# Reading an antibody interface with VapC

The starting design is an antibody Fv, a pair of heavy and light variable domains, modelled against the bacterial ribonuclease VapC. All structures and outcomes here come from computational predictions of the interface, not from measurement.

Target sequence: MSFVLDTDHCVAVLRGRLDVNRFVEPGAMLYITAITVSELIYGAHKSDRPEVHMAAIDELLAAVVVLPFDTSAARQTGQLKDGLRRAGLLPGEADLQIAGIVLSYGHTLVTHNRRHFERVPGLELVDWL

Starting design: VH: QVQLQQSGTELMRPGASVKISCKAFGYNFLLSRMNWMKQRPGQGLDWIGYIFPGRGTTTNNRKFKGKATLTVDRSSSTAYMELSSLTSEDSAVYYCARMKLGRLYFDYWGQGTLVTVSA VL: DIVLTQSPTYLAVSLGQRATISCRASESINEEDLNIVHWYQQKPGQPPKLLIYRTSNLASGIPARFSGSGSRTDFTLTINPVETDDVATYYCQQQEQLPATFGSGTKLEIK

Computed backbone of the complex, before any changes:
């Protein structure tokens, strides 16, 4: 079982509030999306101490695998966008792209924002917070 | 159940190299930093550096740049430290220790590996 | 590099009394959530063992007679009451800034 952390979980790890070792098997890789990386970097640059937060993010990036927004993810995102638009449930673009990446890999998304993702067909969700 | 098992005592001559191991049990080896410390007899602790086993990225104390090389074998959950160009100053007990992701302290330590360098 | 200075280097305490060990950082490690010192106990021939993390939090399995406090540059480990099992060397440690550094150690004995 492969897990992709969204932004809220990454923040929890960085603050020492979440021990991911409780949830993943020995030897398993842990993933985040390039979209989440962008959100973390933006948050660091907005902060009153960007260099401190950047160092913490670099530590996280050294430990996890970053999933790109590649052509496969883009195809998933486009297909998902049309279906959700017709249903009147279109989320923000960042959430849509995260979902597209996770679906393209068949992984499980780890999020505290169930409301943002529960409407996405076929997306497996868990919450570790 | 977390356990770090280090390799045994090494008796070495000056100029040689030695590679000591630290095998991890009971946790996800890829998601925690593996740290190494040096302790000379009757003295305090020096931090050598750490490695993130998942990506293999390292950070070394500049005091040990060129002296210590940190690696991992992911398939066996084993961390290694190679000490090069040994001198009597390298005679010490070396410890591996785990630091969980997002933490800044060493919660589990190996039993230590004594390295003795003598002419 | 942040230098951690421990005092005293050597401490002899009567059984049942209070022991106090000081750790002083060479510069302020700011009072935000990351401004923290950790404490370890090391008995002869054994690896260090975590006692206190993040200044004041007791590690799993450590007796309540160990406590920690402090802020900014000044941190304290307290053992009360001291028991025979506490004969050891005690180290403080930080990694708020790399490289990780340890105090020089305080050797506790029963007098």
């Amino acid at each position: 079982m492969s897990f992709v952390l969204d932004t809220d979980h990454c923040v929890a790890v960085l603050r020492g509030r979440l021990d991911v070792n409780r949830f993943v098997e020995p030897g398993a890789m842990l993933y985040i999306t390039a979209i989440t990386v962008s959100e973390l970097i933006y948050g660091a640059h907005k902060s009153d101490r960007p260099e401190v937060h950047m160092a913490a993010i670099d530590e996280l990036l050294a430990a996890v695998v970053v999933l790109p927004f590649d052509t496969s993810a883009a195809r998933q995102t486009g297909q998902l966008k049309d279906g959700l638009r017709r249903a009147g449930l279109l989320p923000g673009e960042a959430d849509l792209q995260i979902a597209g990446i996770v679906l393209s890999y068949g992984h499980t998304l780890v999020t505290h924002n169930r409301r943002h993702f529960e409407r996405v067909p076929g997306l497996e969700l868990v919450d570790w917070l | 159940q977390v356990q770090l098992q280090q390799s045994g005592t090494e008796l070495m001559r000056p100029g040689a190299s030695v590679k000591i191991s630290c095998k991890a049990f009971g946790y996800n080896f890829l998601l925690s930093r593996m740290n190494w410390m040096k302790q000379r007899p009757g003295q305090g602790l020096d931090w050598i550096g750490y490695i993130f086993p998942g990506r293999g990225t390292t950070t070394n104390n500049r005091k040990f740049k060129g002296k210590a090389t940190l690696t991992v074998d992911r398939s066996s959950s084993t961390a290694y430290m190679e000490l090069s160009s040994l001198t009597s100053e390298d005679s010490a007990v070396y410890y591996c220790a785990r630091m969980k992701l997002g933490r800044l302290y060493f919660d589990y330590w190996g039993q230590g590996t004594l390295v003795t360098v003598s002419a | 590099d942040i230098v951690l200075t421990q005092s005293p280097t050597y401490l002899a305490v009567s059984l049942g009394q209070r022991a106090t060990i000081s750790c002083r950082a060479s510069e302020s490690i700011n009072e935000e959530d990351l401004n923290i010192v950790h404490w370890y106990q090391q008995k002869p021939g054994q690896p260090p063992k975590l006692l206190i993390y993040r200044t004041s939090n007791l590690a799993s399995g450590i007796p309540a007679r160990f406590s920690g406090s402090g802020s900014r540059t000044d941190f304290t480990l307290t053992i009360n009451p001291v028991e025979t099992d506490d004969v050891a060397t005690y180290y403080c440690q930080q990694q708020e800034q790399l490289p990780a550094t340890f105090g020089s150690g305080t050797k506790l004995e029963i007098k």

Numbering runs sequentially along each chain, with no antibody scheme. Binder residues are marked heavy or light.

The heavy chain makes most of the contacts. In CDR-H1, heavy N28 and S32 hydrogen-bond to target N21, while heavy L31 rests against target V24 and L30. In CDR-H2, heavy F52 and R55 cover target A62 and A63 on a helix. From CDR-H3, heavy L101 meets target V13, L60 and A63, and heavy R103 reaches the backbone of target G16. Salt bridges join heavy R33 to target E59, heavy K100 to target D19, and light E32 to target R49.

Each design is compared with the incumbent, the best so far, and its swaps carry forward only if it takes that place.

## Design 1: heavy S32A + heavy R103A

Is predicted binding gained or reduced with heavy S32A + heavy R103A?

Result: Reduced, and the starting design stays. Heavy S32 hydrogen-bonds to target N21, and heavy R103 to the backbone of target G16. Alanine's methyl group can make neither bond, which may explain the loss. The variant has no reliable pose, however, and the two effects cannot be separated.

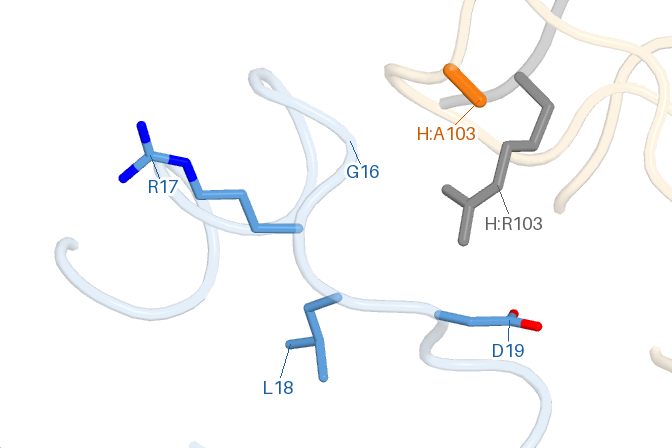
Heavy R103A near target G16, R17, L18 and D19, with the old side chain gray, the new one orange and target residues blue. Here and below, any dashes link polar atoms that lie close in one sampled model; some don't hold up in repeat predictions, and the text doesn't count them.

## Design 2: heavy F29V + light N30G

Is heavy F29V + light N30G a favourable change for predicted binding?

Result: No, it is strongly unfavourable. Heavy F29 in CDR-H1 has no consistent target contact, and light N30 in CDR-L1 only grazes target R49, so direct contacts explain little. A smaller hydrophobic side chain or a flexible glycine could unsettle its loop, but the variant's placement is too uncertain to tell.

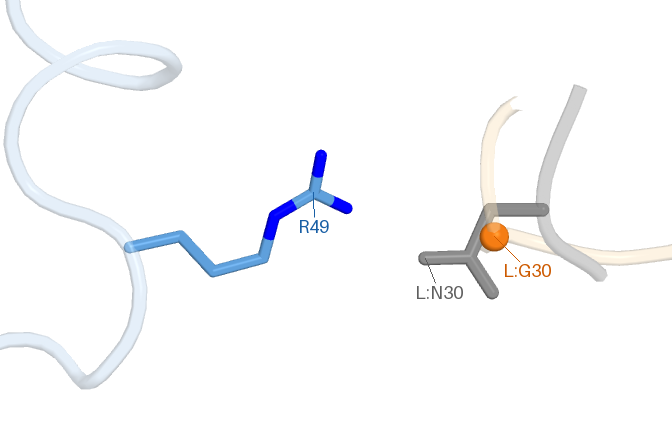
Light N30G beside target R49, with the variant laid onto the earlier design's pose.

## Design 3: heavy S32N

Does heavy S32N raise, lower or preserve predicted binding?

Result: It raises it greatly, and this design becomes the incumbent. Serine and asparagine both hydrogen-bond to target N21, so the partner is unchanged. Asparagine reaches a little farther and offers separate donor and acceptor groups, which may match the target's amide better.

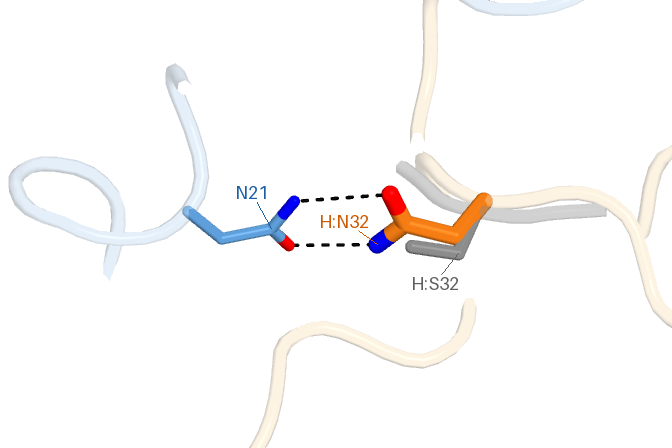
Heavy S32N beside target N21.

## Design 4: heavy R33N + heavy L101V

Does heavy R33N + heavy L101V make the modelled binder stick better?

Result: No, predicted binding is much worse, and the binder sits differently. Heavy position 33 trades its salt bridge with target E59 for hydrogen bonds to target D19 and N21. The shorter heavy V101 meets target V20 instead of V13, L60 and A63. Loosening both holds on the helix around target E59 may let the binder shift, though neither swap can be blamed alone.

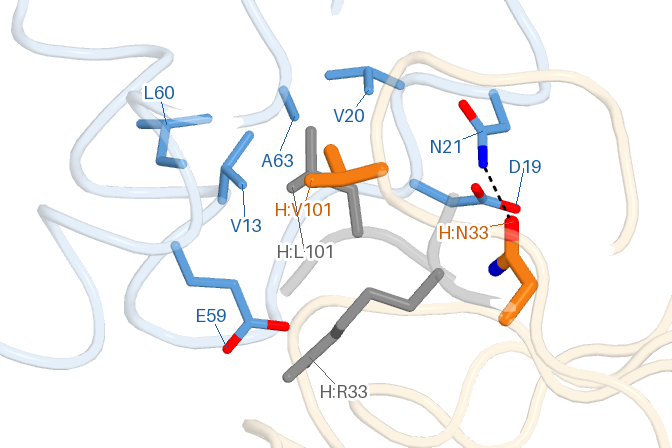
Heavy L101V and R33N with target V13, D19, V20, N21, E59, L60 and A63.

## Design 5: heavy Y27F + heavy R103K

Is heavy Y27F + heavy R103K expected to hurt binding?

Result: Yes, predicted binding suffers badly. Heavy position 27 in CDR-H1 skims target N21 and P26 with or without its hydroxyl. In the incumbent, heavy R103 hydrogen-bonds to the backbone of target G16 and L18. Lysine keeps the charge but bonds only to G16. These modest contact changes do not readily account for so large a drop.

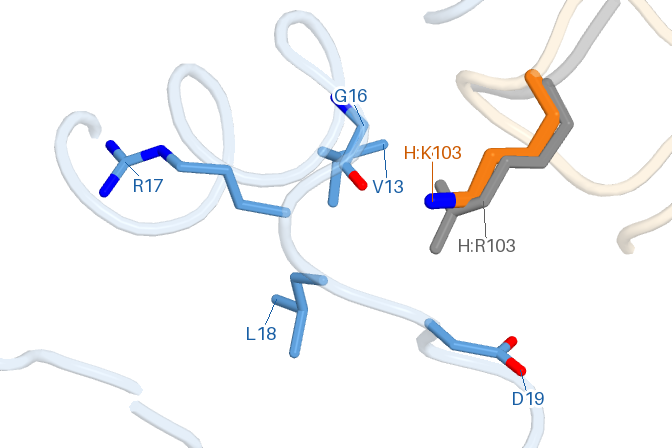
Heavy R103K near target V13, G16, R17, L18 and D19.

## Design 6: heavy Y27F + heavy R33F

With heavy Y27F + heavy R33F, is computed binding gained or reduced?

Result: Neither; it is about unchanged, and the incumbent stays. Heavy F27 loses its faint contacts. Heavy F33 gives up the salt bridge but lays its ring against target E59, A62 and A63.

Nearby, heavy T57 gains a hydrogen bond to the backbone of target A62, and heavy R55 shifts toward target V64. Heavy F52 loses touch with target E59, and heavy N28 with the backbone of target A28. The gains and losses seem to balance, suggesting that this salt bridge is replaceable.

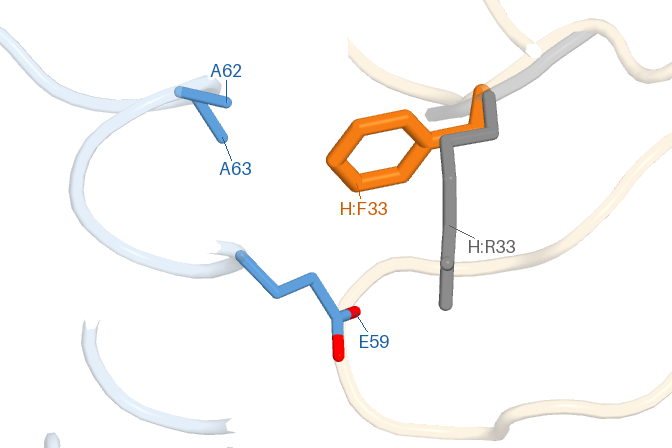
Heavy R33F beside target E59, A62 and A63.

## Design 7: heavy R103Q + heavy L104Y

Do the predictions rate heavy R103Q + heavy L104Y as favourable for binding?

Result: Yes, favourable, and both swaps join heavy S32N in the incumbent. Heavy Q103 makes no consistent contact here, giving up arginine's bonds to the target backbone. Next to it in CDR-H3, heavy L104 has no regular partner, whereas tyrosine hydrogen-bonds to target E59. A hydroxyl on a long, rigid ring suits that carboxylate and may outweigh the loss, but neither swap is tested alone.

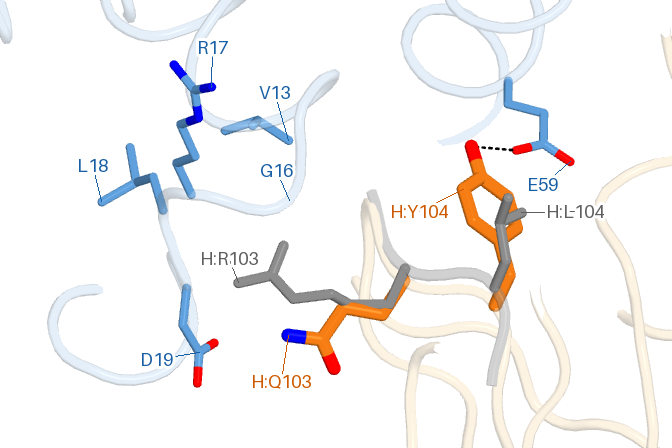
Heavy R103Q and L104Y with target V13, G16, R17, L18, D19 and E59.

## Design 8: heavy N28D + heavy L31N

Is binding predicted to rise, fall or hold with heavy N28D + heavy L31N?

Result: It falls sharply, and the pose changes. Heavy N28 hydrogen-bonds to the backbone of target E25 and A28, while heavy D28 finds no lasting partner. Heavy L31 lies against target V24, M29 and L30, while heavy N31 ends up at target A63. Aspartate lacks the amide's hydrogen-bond donor and asparagine is a poor match for a nonpolar patch, so either could dislodge CDR-H1.

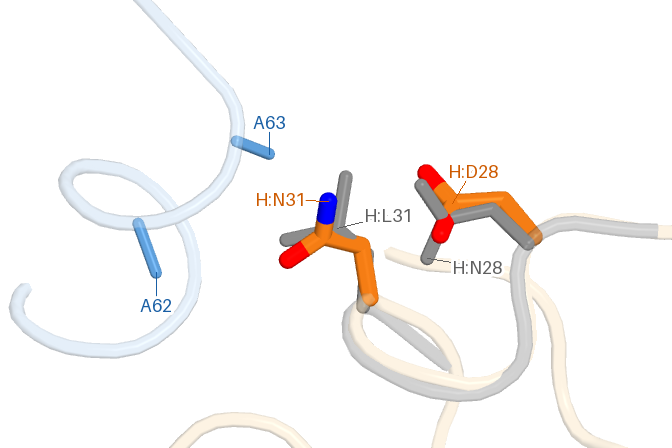
Heavy L31N and N28D with target A62 and A63, the old binder laid onto the new pose.

## Design 9: heavy G54L

Is the binder predicted to stick better with heavy G54L?

Result: Yes, much better, and the swap enters the incumbent. Glycine at this CDR-H2 position only brushes target M29. Leucine settles against target A63 and V64, probably burying nonpolar surface at the end of the helix. Heavy Y104 also gains close contact with target E59. The gain comes despite heavy Y50 losing its hydrogen bond to target E59 and heavy L30 leaving target G27.

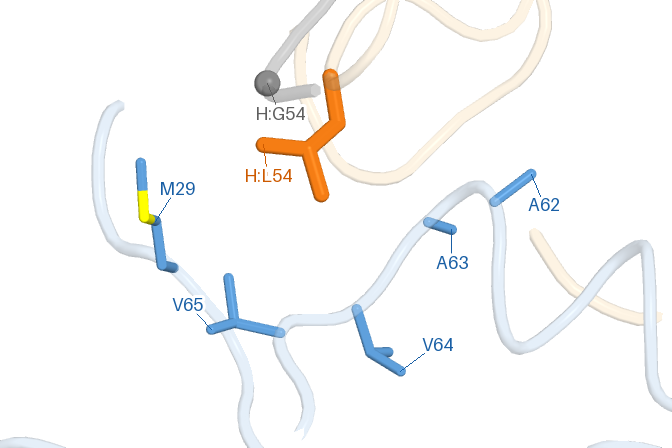
Heavy G54L near target M29, A62, A63, V64 and V65.

## Design 10: heavy L101F

Does heavy L101F hurt binding in the model?

Result: Yes, predicted binding suffers. Phenylalanine keeps leucine's contacts with target V13, L60 and A63 and adds V20, L30 and V64. Heavy Y50 and light I29 gain hydrogen bonds to target E59 and R49, respectively. However, heavy L31 loses target V24, and heavy Q103 moves its bond from the backbone of target G16, which it reaches in this incumbent, to that of V13. The ring may crowd a pocket that leucine already fits.

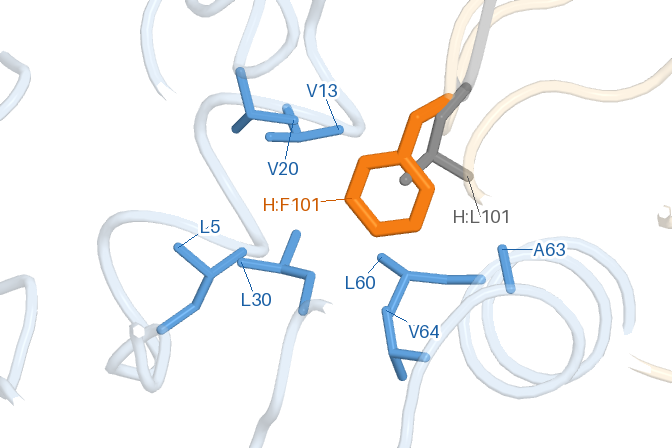
Heavy L101F among target L5, V13, V20, L30, L60, A63 and V64.

## Design 11: heavy N32Q

Does heavy N32Q bring a gain or a reduction in predicted binding?

Result: A large reduction. Glutamine still hydrogen-bonds to target N21, as serine and asparagine do, so the bond's presence cannot explain their differences. Reach may matter: serine could be a little short, and glutamine too long and flexible to sit comfortably.

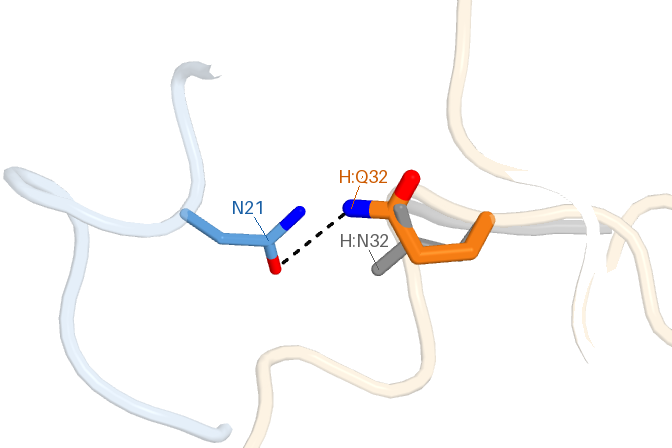
Heavy N32Q beside target N21.

## Design 12: heavy Y27F + heavy G102I

Is heavy Y27F + heavy G102I expected to be favourable for binding?

Result: No, unfavourable. Heavy position 27 stays at the margin, near target P26. Heavy G102 just skirts target V13 and G16, whereas isoleucine presses against target V13, L14, A56 and E59. Its branched side chain may restrict a CDR-H3 shape that glycine allows, though a contribution from heavy Y27F cannot be excluded.

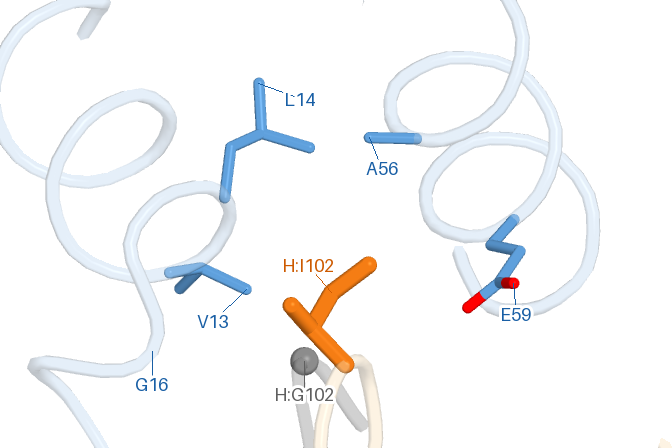
Heavy G102I near target V13, L14, G16, A56 and E59.

## Design 13: light A100S

Does light A100S raise, lower or preserve computed binding?

Result: It roughly preserves it, and the incumbent stays. Neither alanine nor serine at this CDR-L3 position keeps contact with the target, so the added hydroxyl appears to have little to offer or disturb.

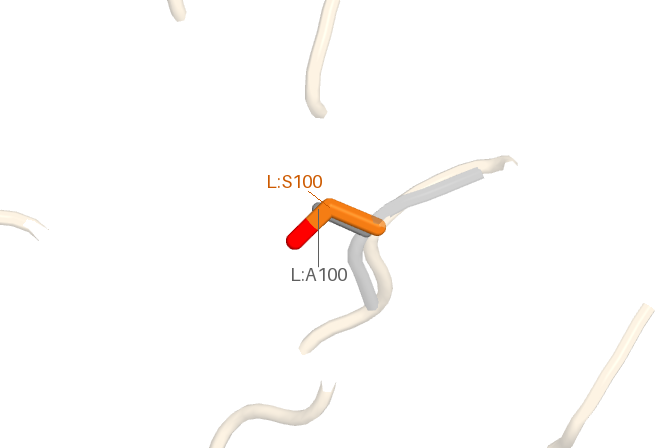
Light A100S, with no target residue close enough to be drawn.

## Design 14: heavy R98G

Does heavy R98G give the binder a better predicted grip?

Result: No, a worse one. Heavy R98, at the base of CDR-H3, has only a glancing contact with target N21, and glycine has none. Elsewhere, heavy N28 loses close contact with target E25 and heavy Q103 its bond to target G16, while heavy Y50 gains a bond to target E59 and heavy K100 meets target N21. These scattered changes suggest that the arginine helps hold the loops in place.

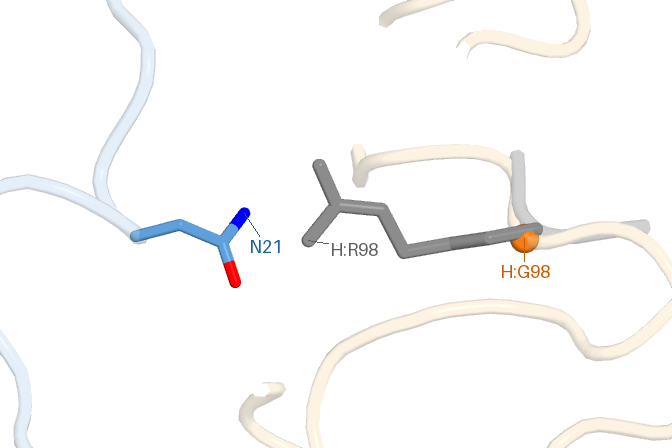
Heavy R98G near target N21.

## Design 15: heavy G102Y

Is heavy G102Y predicted to hurt binding?

Result: Yes, it suffers. Where glycine hardly meets the target, tyrosine lies against target V13, L14, A56, E59 and L60 and hydrogen-bonds to the backbone of A56 and L60. Its own backbone bonds to target E59, and heavy L54 gains target V65. Yet heavy L101 loses target L60. As with isoleucine, bulk here may compromise the loop's fit despite the added contacts.

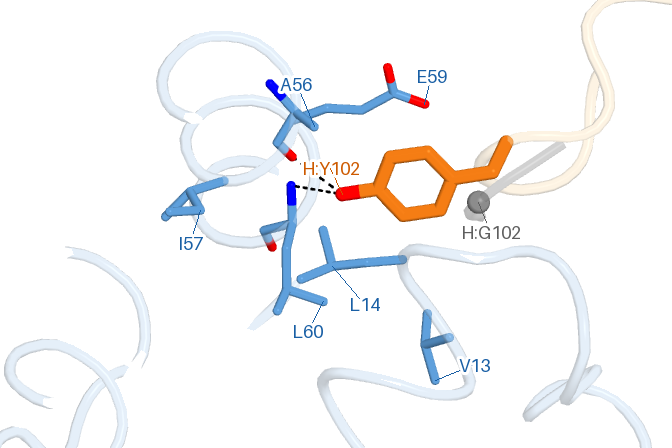
Heavy G102Y among target V13, L14, A56, I57, E59 and L60.

## The overall best design

Design 9 is the best, with far stronger predicted binding than the start and a confidently modelled interface. It carries heavy S32N + heavy G54L + heavy R103Q + heavy L104Y.

Final design: VH: QVQLQQSGTELMRPGASVKISCKAFGYNFLLNRMNWMKQRPGQGLDWIGYIFPLRGTTTNNRKFKGKATLTVDRSSSTAYMELSSLTSEDSAVYYCARMKLGQYYFDYWGQGTLVTVSA VL: DIVLTQSPTYLAVSLGQRATISCRASESINEEDLNIVHWYQQKPGQPPKLLIYRTSNLASGIPARFSGSGSRTDFTLTINPVETDDVATYYCQQQEQLPATFGSGTKLEIK

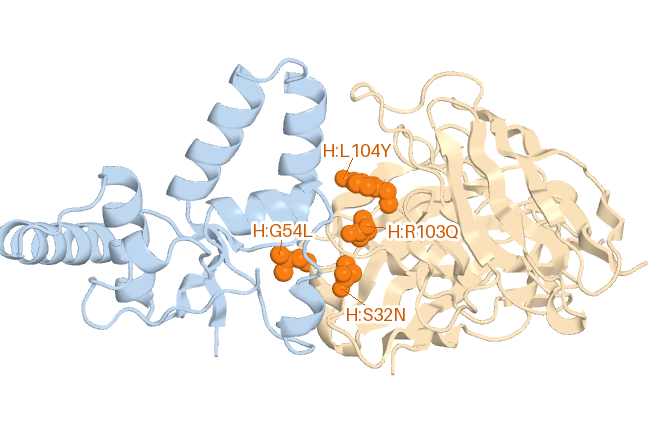
The whole final complex, target pale blue and binder pale orange, with side chains that differ from the start as orange spheres.

## What VapC wants from a binder

The predictions favor asparagine at heavy 32, facing target N21, and leucine at heavy 54, against target A63 and V64. These are the clearest gains, each shown by a single swap. They also favor the moderate bulk of heavy L101 against target V13, L60 and A63, with glycine beside it and heavy R98 at the loop's base.

Paired swaps give more tentative support to heavy N28 as a donor to the target backbone, nonpolar heavy L31 against target V24 and L30, and heavy Q103 with Y104, whose hydroxyl meets target E59. Heavy R33 pairs with target E59, although phenylalanine is tolerated alongside heavy Y27F.

The final model also has heavy F52 and R55 along the helix around target A62, and salt bridges from heavy K100 to target D19 and light E31 to target R49. None of these binder positions is varied.

The predictions argue against glutamine at heavy 32, phenylalanine at heavy 101, bulk at heavy 102 and glycine at heavy 98. On this surface, they favor side chains of the appropriate length and shape over those that simply touch more of the target.